The target was a family I36 peptidase inhibitor from Micromonospora.

Target sequence: MANYLAEHPGGAAISDNEISYQNGTFIVTLRAPTGVLATADCPSGWYCFYELPNFGYPRGRLSSCGRQNLATWQWQDRVESAHYNLGSGSVWFYYYDMKLFAVGTGNRVRSDAAPYREWPNYVDRYCP

Starting minibinder sequence: DSEFYKELARELRRLIEEKGTIDPDLEAFLEALANGDSEAAVEALPGLSRAYKDDYEEVVERVA

A model of the two together, with the target as the first chain:
Amino acid sequence: MANYLAEHPGGAAISDNEISYQNGTFIVTLRAPTGVLATADCPSGWYCFYELPNFGYPRGRLSSCGRQNLATWQWQDRVESAHYNLGSGSVWFYYYDMKLFAVGTGNRVRSDAAPYREWPNYVDRYCP
Amino acid sequence: DSEFYKELARELRRLIEEKGTIDPDLEAFLEALANGDSEAAVEALPGLSRAYKDDYEEVVERVA
């Protein structure tokens, strides 16, 4: 916890395992639940992206529509898997203006961002 | 847009030619940028060395 807050300023710890940025706009969860491995576990109402393949923690989550710069929370170049758990829409992961891959209601999980591991620096959620 | 990508390709090629060799994967990426072909540029990304990623990001910041 403390090392993560020092390295990623602007966060407020909301538990011993979660950090909120911008009053809950972006939330980081540092460790997976005990006994849960390789499981897409994004909470309902959010989309999530993970620092390791197969949904390996740390996990970041957003719900906002539109384009977000992942560097705002120092999550550029870290995304290696993703899970979309919203009722509609989709999100594209970008390298600047280049579309890399998407998840959405039609294909909710990407267990491995390869060949684009560590490339995403923007996301853009299309809200119907 | 295509003009932004053309300028990126020009500046990145210039920077990398000062460093020496341009490999086939980098050449494919630069050609895609010069043509404004973002799909081709995306297909070339996995073959690029990490060093060129840093150079590309430097050039993007300068052009933007």
């Amino acid at each position: 916890m403390a090392n993560y807050l020092a390295e990623h300023p602007g966060g407020a710890a909301i538990s011993d395992n979660e950090i909120s940025y911008q009053n809950g706009t972006f939330i980081v969860t540092l460790r997976a639940p005990t006994g849960v491995l390789a499981t897409a576990d994004c909470p309902s109402g959010w989309y999530c992206f993970y620092e390791l393949p197969n949904f390996g923690y740390p996990r970041g989550r957003l719900s906002s529509c539109g384009r977000q710069n992942l560097a705002t929370w120092q999550w550029q170049d870290r995304v290696e898997s993703a899970h979309y758990n919203l009722g509609s829409g989709s999100v594209w992961f970008y390298y600047y203006d280049m579309k890399l891959f998407a998840v959405g209601t039609g294909n909710r999980v990407r267990s491995d961002a390869a060949p684009y591991r560590e490339w995403p620096n923007y996301v853009d959620r299309y809200c119907p | 847009d295509s003009e932004f990508y053309k300028e990126l390709a020009r500046e990145l090629r210039r920077l990398i030619e000062e460093k020496g060799t341009i490999d086939p994967d980098l050449e494919a990426f630069l050609e895609a940028l010069a043509n404004g072909d973002s799909e081709a540029a995306v297909e070339a990304l996995p073959g690029l060395s990490r060093a060129y990623k840093d150079d590309y990001e430097e050039v993007v910041e300068r052009v933007a």

All structures were computed, and the effect of each mutation was judged from the predicted interface rather than measured.

The first candidate carried E31Q, at a position in the binder's helix 2 that had no lasting contact with the target. The modelled interaction got stronger, and this candidate replaced the starting design as the reference. Q31 made no lasting contact either, although binder L45 now reached target M98. Any benefit from removing the charge was presumably indirect.

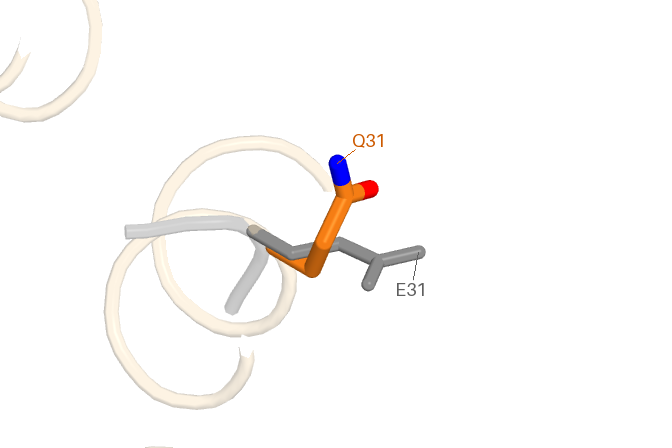
E31Q is shown with the old side chain in gray and the new one in orange; target residues, blue in close-ups, are too distant to appear here. The close-ups each come from a single predicted structure, whose polar contacts are dashed; some don't hold up in repeat predictions, and the text doesn't count them.

The next candidate combined F29Y, E43I and E57I. In helix 2, F29 had rested against target M98, and in helix 3, E43 had grazed target Y116. In helix 4, E57 had lain against target Y95 and Y96, hydrogen bonding to the former, close to the like charge of target D77. The combination was predicted to diminish binding sharply. No reliable bound arrangement emerged, so the lost hydrogen bond was only one possible cause.

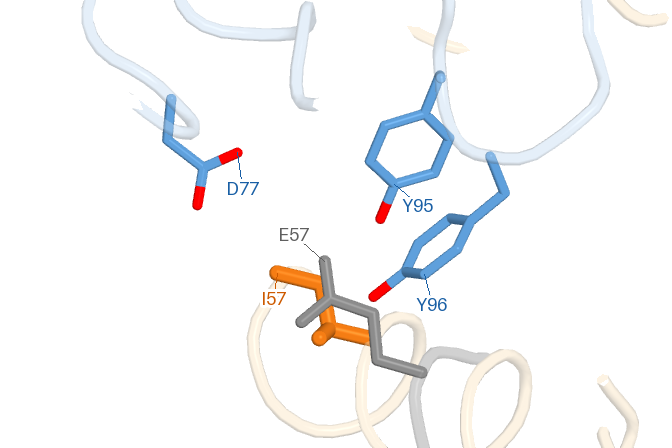
E57I is shown with target D77, Y95 and Y96.

F4A, P46A and E57L were then tried together. F4, in helix 1, had brushed target D97, P46 in helix 3 had sat against target P115 and Y116, and E57 had engaged target Y95 and Y96. The modelled interaction became much weaker, and the binder's placement was uncertain. Removing two rings and a hydrogen bond acceptor could have disturbed both the fold and the interface.

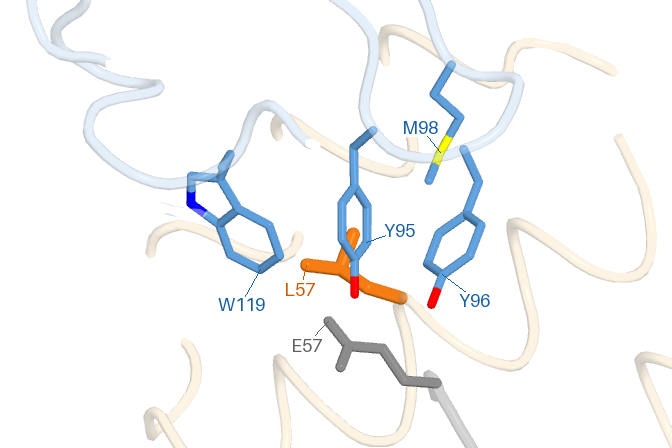
E57L is overlaid on the reference pose beside target Y95, Y96, M98 and W119.

E57D alone shortened the acidic side chain that hydrogen bonded to target Y95 and leaned on target Y96. It was predicted to be harmful, and it gave no dependable complex. In this background, a carboxylate held one carbon closer to the helix may have reached its partner less easily.

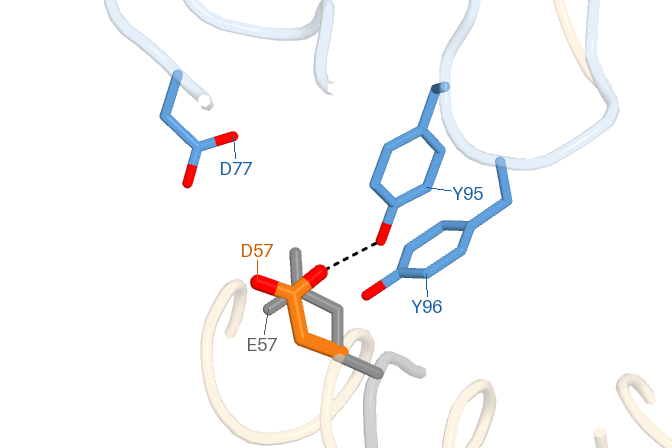
E57D appears alongside target D77, Y95 and Y96.

Another candidate altered helix 3 with E43Y, L45I and P46K. E43 had skimmed target Y116, L45 had nestled among target Y95, M98 and W119, and P46 had met target P115 and Y116. These mutations were expected to reduce affinity greatly. The binder found no convincing position, perhaps because a reshaped side chain and a new charge suited this largely nonpolar patch poorly.

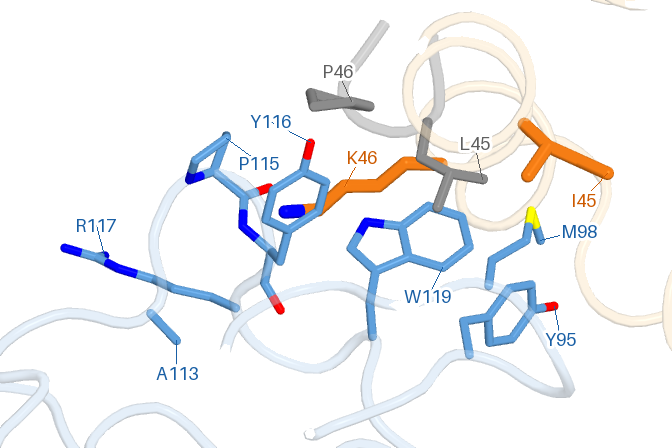
P46K and L45I are superimposed on the reference pose near target Y95, M98, P115, Y116 and W119.

Y5V, L45I and Y56R came next. Y5 in helix 1 had only just reached target D97, L45 had contacted target Y95, M98 and W119, and Y56 in helix 4 had lain against target Y95, Y96 and M98. Predicted binding fell steeply, leaving no trustworthy contacts to inspect. Trading an aromatic ring for a charge beside the target's tyrosines was a plausible cost, though it was not tested separately.

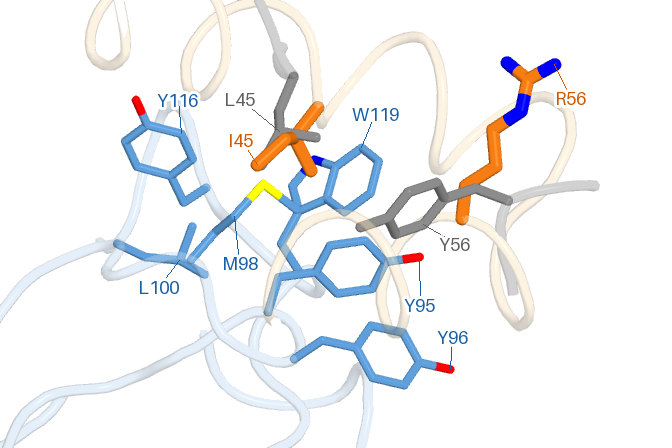
L45I and Y56R are placed on the reference pose with target Y95, Y96, M98 and W119.

The following candidate joined V42I, L45I and R50Y. V42 in helix 3 had touched target M98, L100 and Y116, with a backbone hydrogen bond to the last. L45 had sat against target Y95, M98 and W119, while R50 in helix 4 had formed a salt bridge with target E118. The set was predicted to be very harmful, and no clear binding mode remained. Crowding by the isoleucines or loss of the salt bridge might have been responsible. L45I had now appeared in three much weaker models, but never alone.

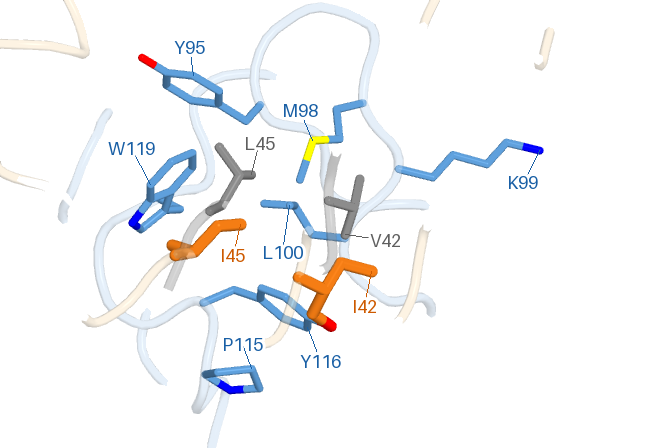
L45I and V42I are shown among target Y95, M98, L100, Y116 and W119.

E43I by itself replaced the glutamate that grazed target Y116. It was predicted to be harmless but offered no gain, so the reference stayed. I43 touched that tyrosine just as lightly, while binder R50 exchanged its salt bridge to target E118 for a hydrogen bond to the backbone of target R117. This suggested that the earlier loss with F29Y, E43I and E57I owed more to the other two mutations.

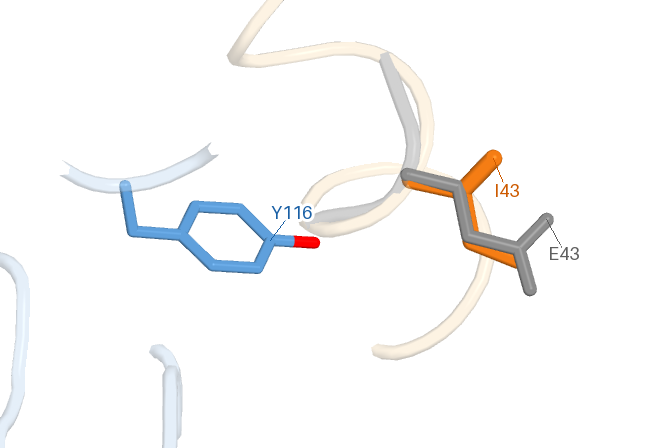
E43I is shown next to target Y116.

K53W, in helix 4, replaced a lysine that formed a salt bridge with target D77 and lay along target Y95 and W119. The modelled interaction got far weaker, and the binder could not be placed with confidence. Lysine probably suited this site because its slender chain fitted against the rings while its charge met the aspartate, a pairing that bulky, neutral tryptophan could not offer.

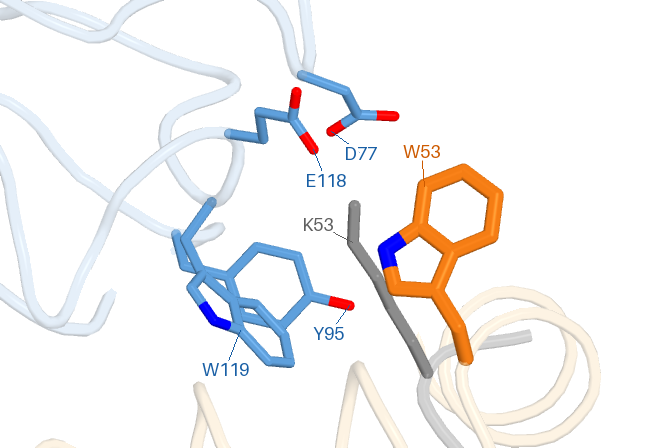
K53W is overlaid on the reference pose with target D77, Y95, E118 and W119.

V42A trimmed the valine that touched target M98, L100 and Y116. It was expected to enhance affinity greatly, and it joined E31Q in the reference. A42 gave up the valine's packing but kept the backbone hydrogen bond to target Y116. Binder A41 now met target M98, binder Y5 hydrogen bonded to target D97, and binder R50 did so to the backbone of target R117. The smaller side chain seemingly let the surrounding surface settle more snugly.

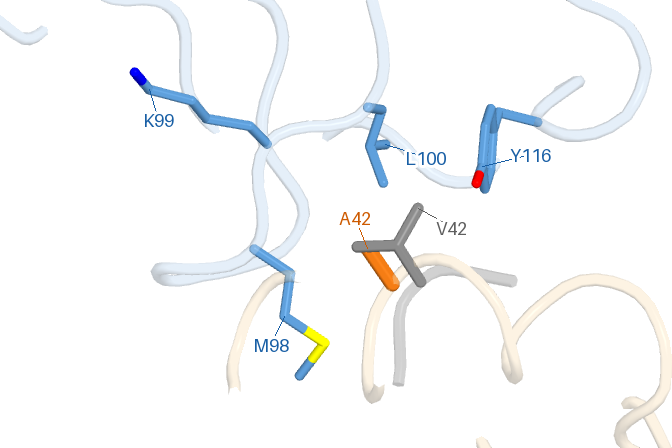
V42A appears with target M98, K99, L100 and Y116.

On this new reference, E57L alone removed the carboxylate that sat near target D77 and Y96 and hydrogen bonded to target Y95. It was predicted to diminish binding severely, and no credible complex formed. Leucine would have relieved any repulsion from the target's aspartate, so an acceptor for the tyrosine hydroxyl apparently mattered more.

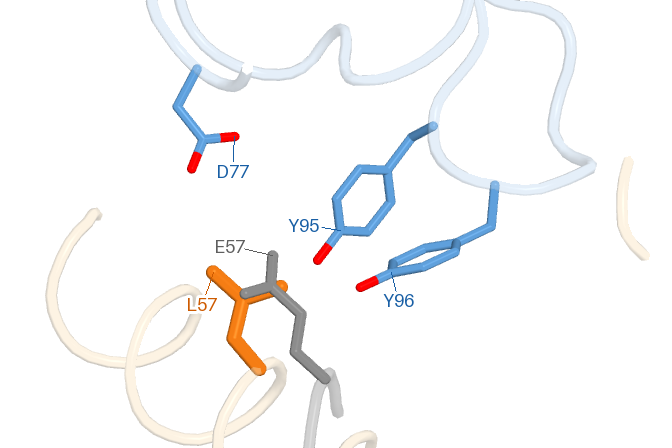
E57L is shown beside target D77, Y95 and Y96.

L45H changed the leucine that by now contacted target Y95, M98, Y116 and W119. The modelled interaction weakened drastically, with no well-defined placement. A flat, polar histidine was probably a poor match for a hydrophobic site lined by aromatic rings and methionine.

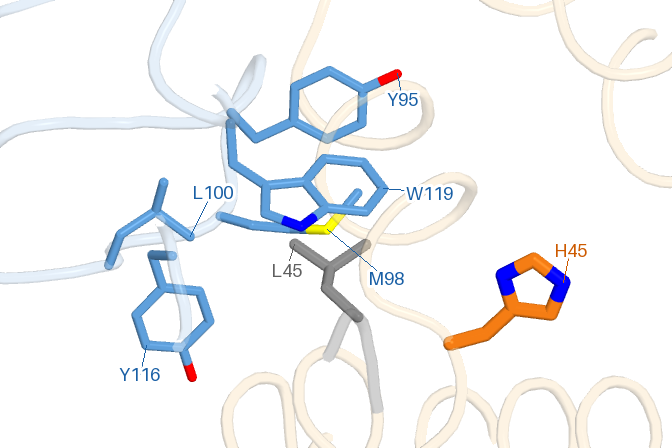
L45H is superimposed on the reference pose among target Y95, M98, Y116 and W119.

F29I, A42M and K53A were introduced together. F29 had rested on target M98, A42 had bonded through its backbone to target Y116, and K53 had engaged target D77, Y95 and W119. Expected affinity dropped a long way, and the bound geometry was unresolved. Renewed bulk at position 42 and loss of the lysine both fitted earlier results as causes, but their shares could not be separated from that of F29I.

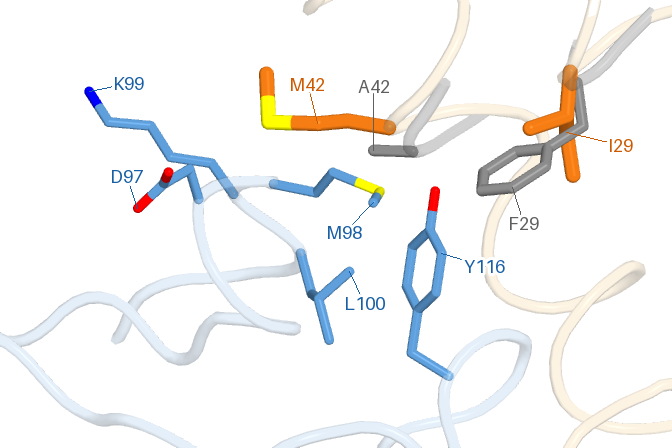
A42M and F29I are laid over the reference pose near target D97, M98, L100 and Y116.

A further candidate carried S38L, Y56F and E57D. S38 in helix 3 had made glancing contact with target D97 and M98, Y56 had lain against target Y95, Y96 and M98, and E57 had touched both tyrosines, hydrogen bonding to target Y95. The trio was predicted to boost binding greatly, and all three mutations entered the reference.

L38 packed against target D97 and M98, while F56 kept both target tyrosines but lost target M98. D57, still near target D77, hydrogen bonded to both target Y95 and Y96. Binder Y5 added a hydrogen bond to the backbone of target D97 and binder L48 reached target W119, while binder R50 lost its contacts with target R117 and W119. Added nonpolar coverage and hydrogen bonding may have explained the gain, but no single mutation could be credited. Since E57D alone had weakened an earlier model, its value seemed to depend on its companions or on V42A.

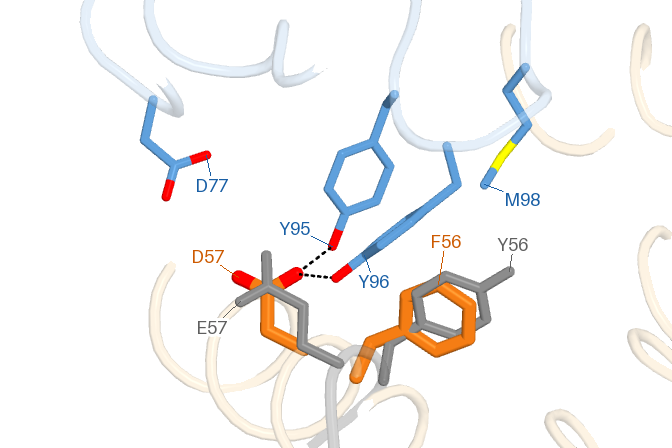
E57D and Y56F are shown with target D77, Y95, Y96 and M98.

K19L replaced a helix 1 lysine that had no persistent contact with the target. It was predicted to be very harmful. L19 also stayed off the target, so the contacts did not explain the loss.

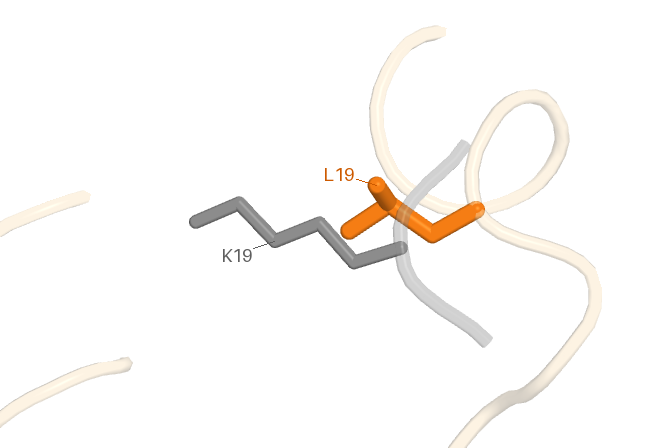
K19L is shown with no target residue near enough to draw.

E43D shortened the acidic side chain that skimmed target Y116. The modelled interaction was essentially unchanged, and the mutation was not kept. D43 made the same faint contact, consistent with a tolerant position at the rim of the interface.

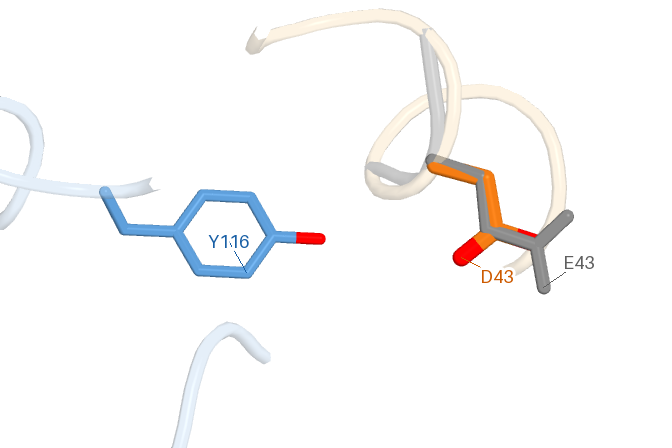
E43D appears beside target Y116.

L12F enlarged a helix 1 residue that did not engage the target. It was predicted to be harmless, and the reference stood. F12 gained no stable target contact, and the binder apparently accommodated the ring.

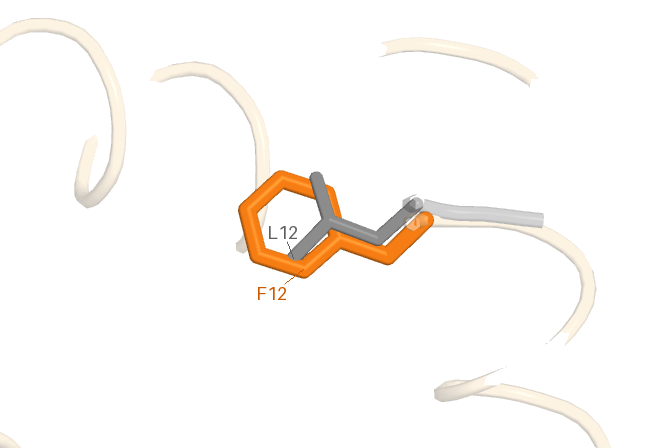
L12F is shown without any target residue in range.

I16V trimmed another helix 1 residue lying outside the interface. Expected affinity stayed about level, so isoleucine was retained. V16 likewise had no regular partner on the target, which probably explained the indifference.

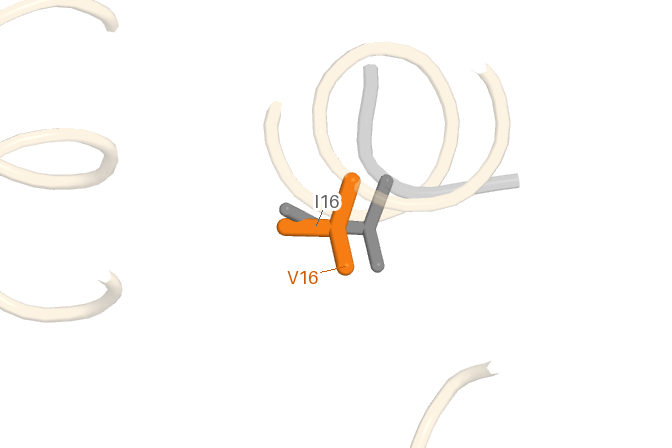
I16V is shown with the target too distant to appear.

D54K reversed a charge in helix 4, at a position without sustained target contact. Predicted binding hardly changed, and the mutation was left out. K54 found no partner either, suggesting that this charge mattered little to the interface.

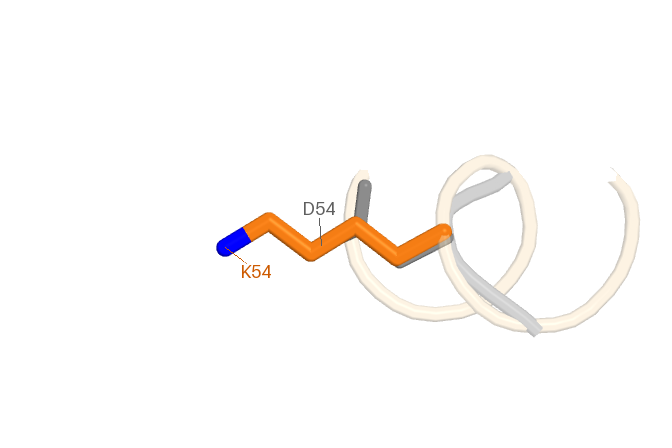
D54K is shown with no target residue close by.

The best design overall carried E31Q, S38L, V42A, Y56F and E57D. Its interface was confidently predicted, and its modelled interaction was far stronger than that of the starting design.

Final sequence: DSEFYKELARELRRLIEEKGTIDPDLEAFLQALANGDLEAAAEALPGLSRAYKDDFDEVVERVA

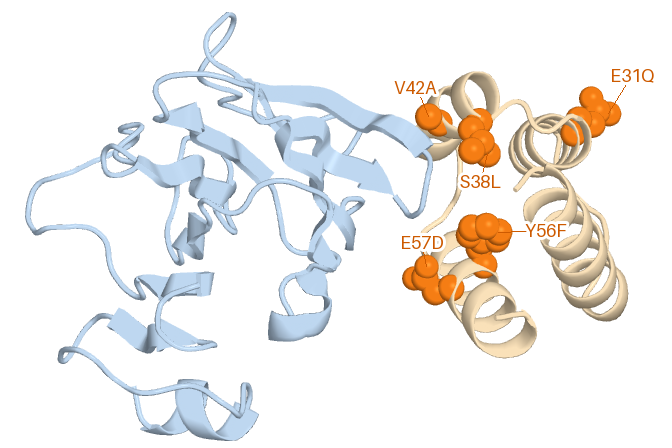
The whole final complex shows the target in pale blue and the binder in pale orange, with side chains that differ from the start as orange spheres.

Taken together, the predictions favored a binder whose helices 3 and 4 covered target Y95, Y96, M98, Y116 and W119 with closely fitting, mostly nonpolar side chains. Single mutations gave the clearest evidence: a small residue at binder position 42, with its backbone bonded to target Y116; leucine at 45; lysine at 53, paired with target D77; and a carboxylate at 57, hydrogen bonded to target Y95. Aspartate was favored there only alongside L38 and F56 on the A42 background.

Support was less direct for leucine at binder position 38, an aromatic ring at 56, and binder F29 and P46, which were changed only in combinations. The same held for binder Y5 and R50, the polar partners of target D97 and E118. Binder A41, L48 and V60 added packing but were never varied, while positions 12, 16, 43 and 54 tolerated the changes tried. The predictions argued against bulk at binder position 42, histidine at 45, tryptophan at 53, a purely hydrophobic side chain at 57 and, despite its lack of target contacts, leucine at 19.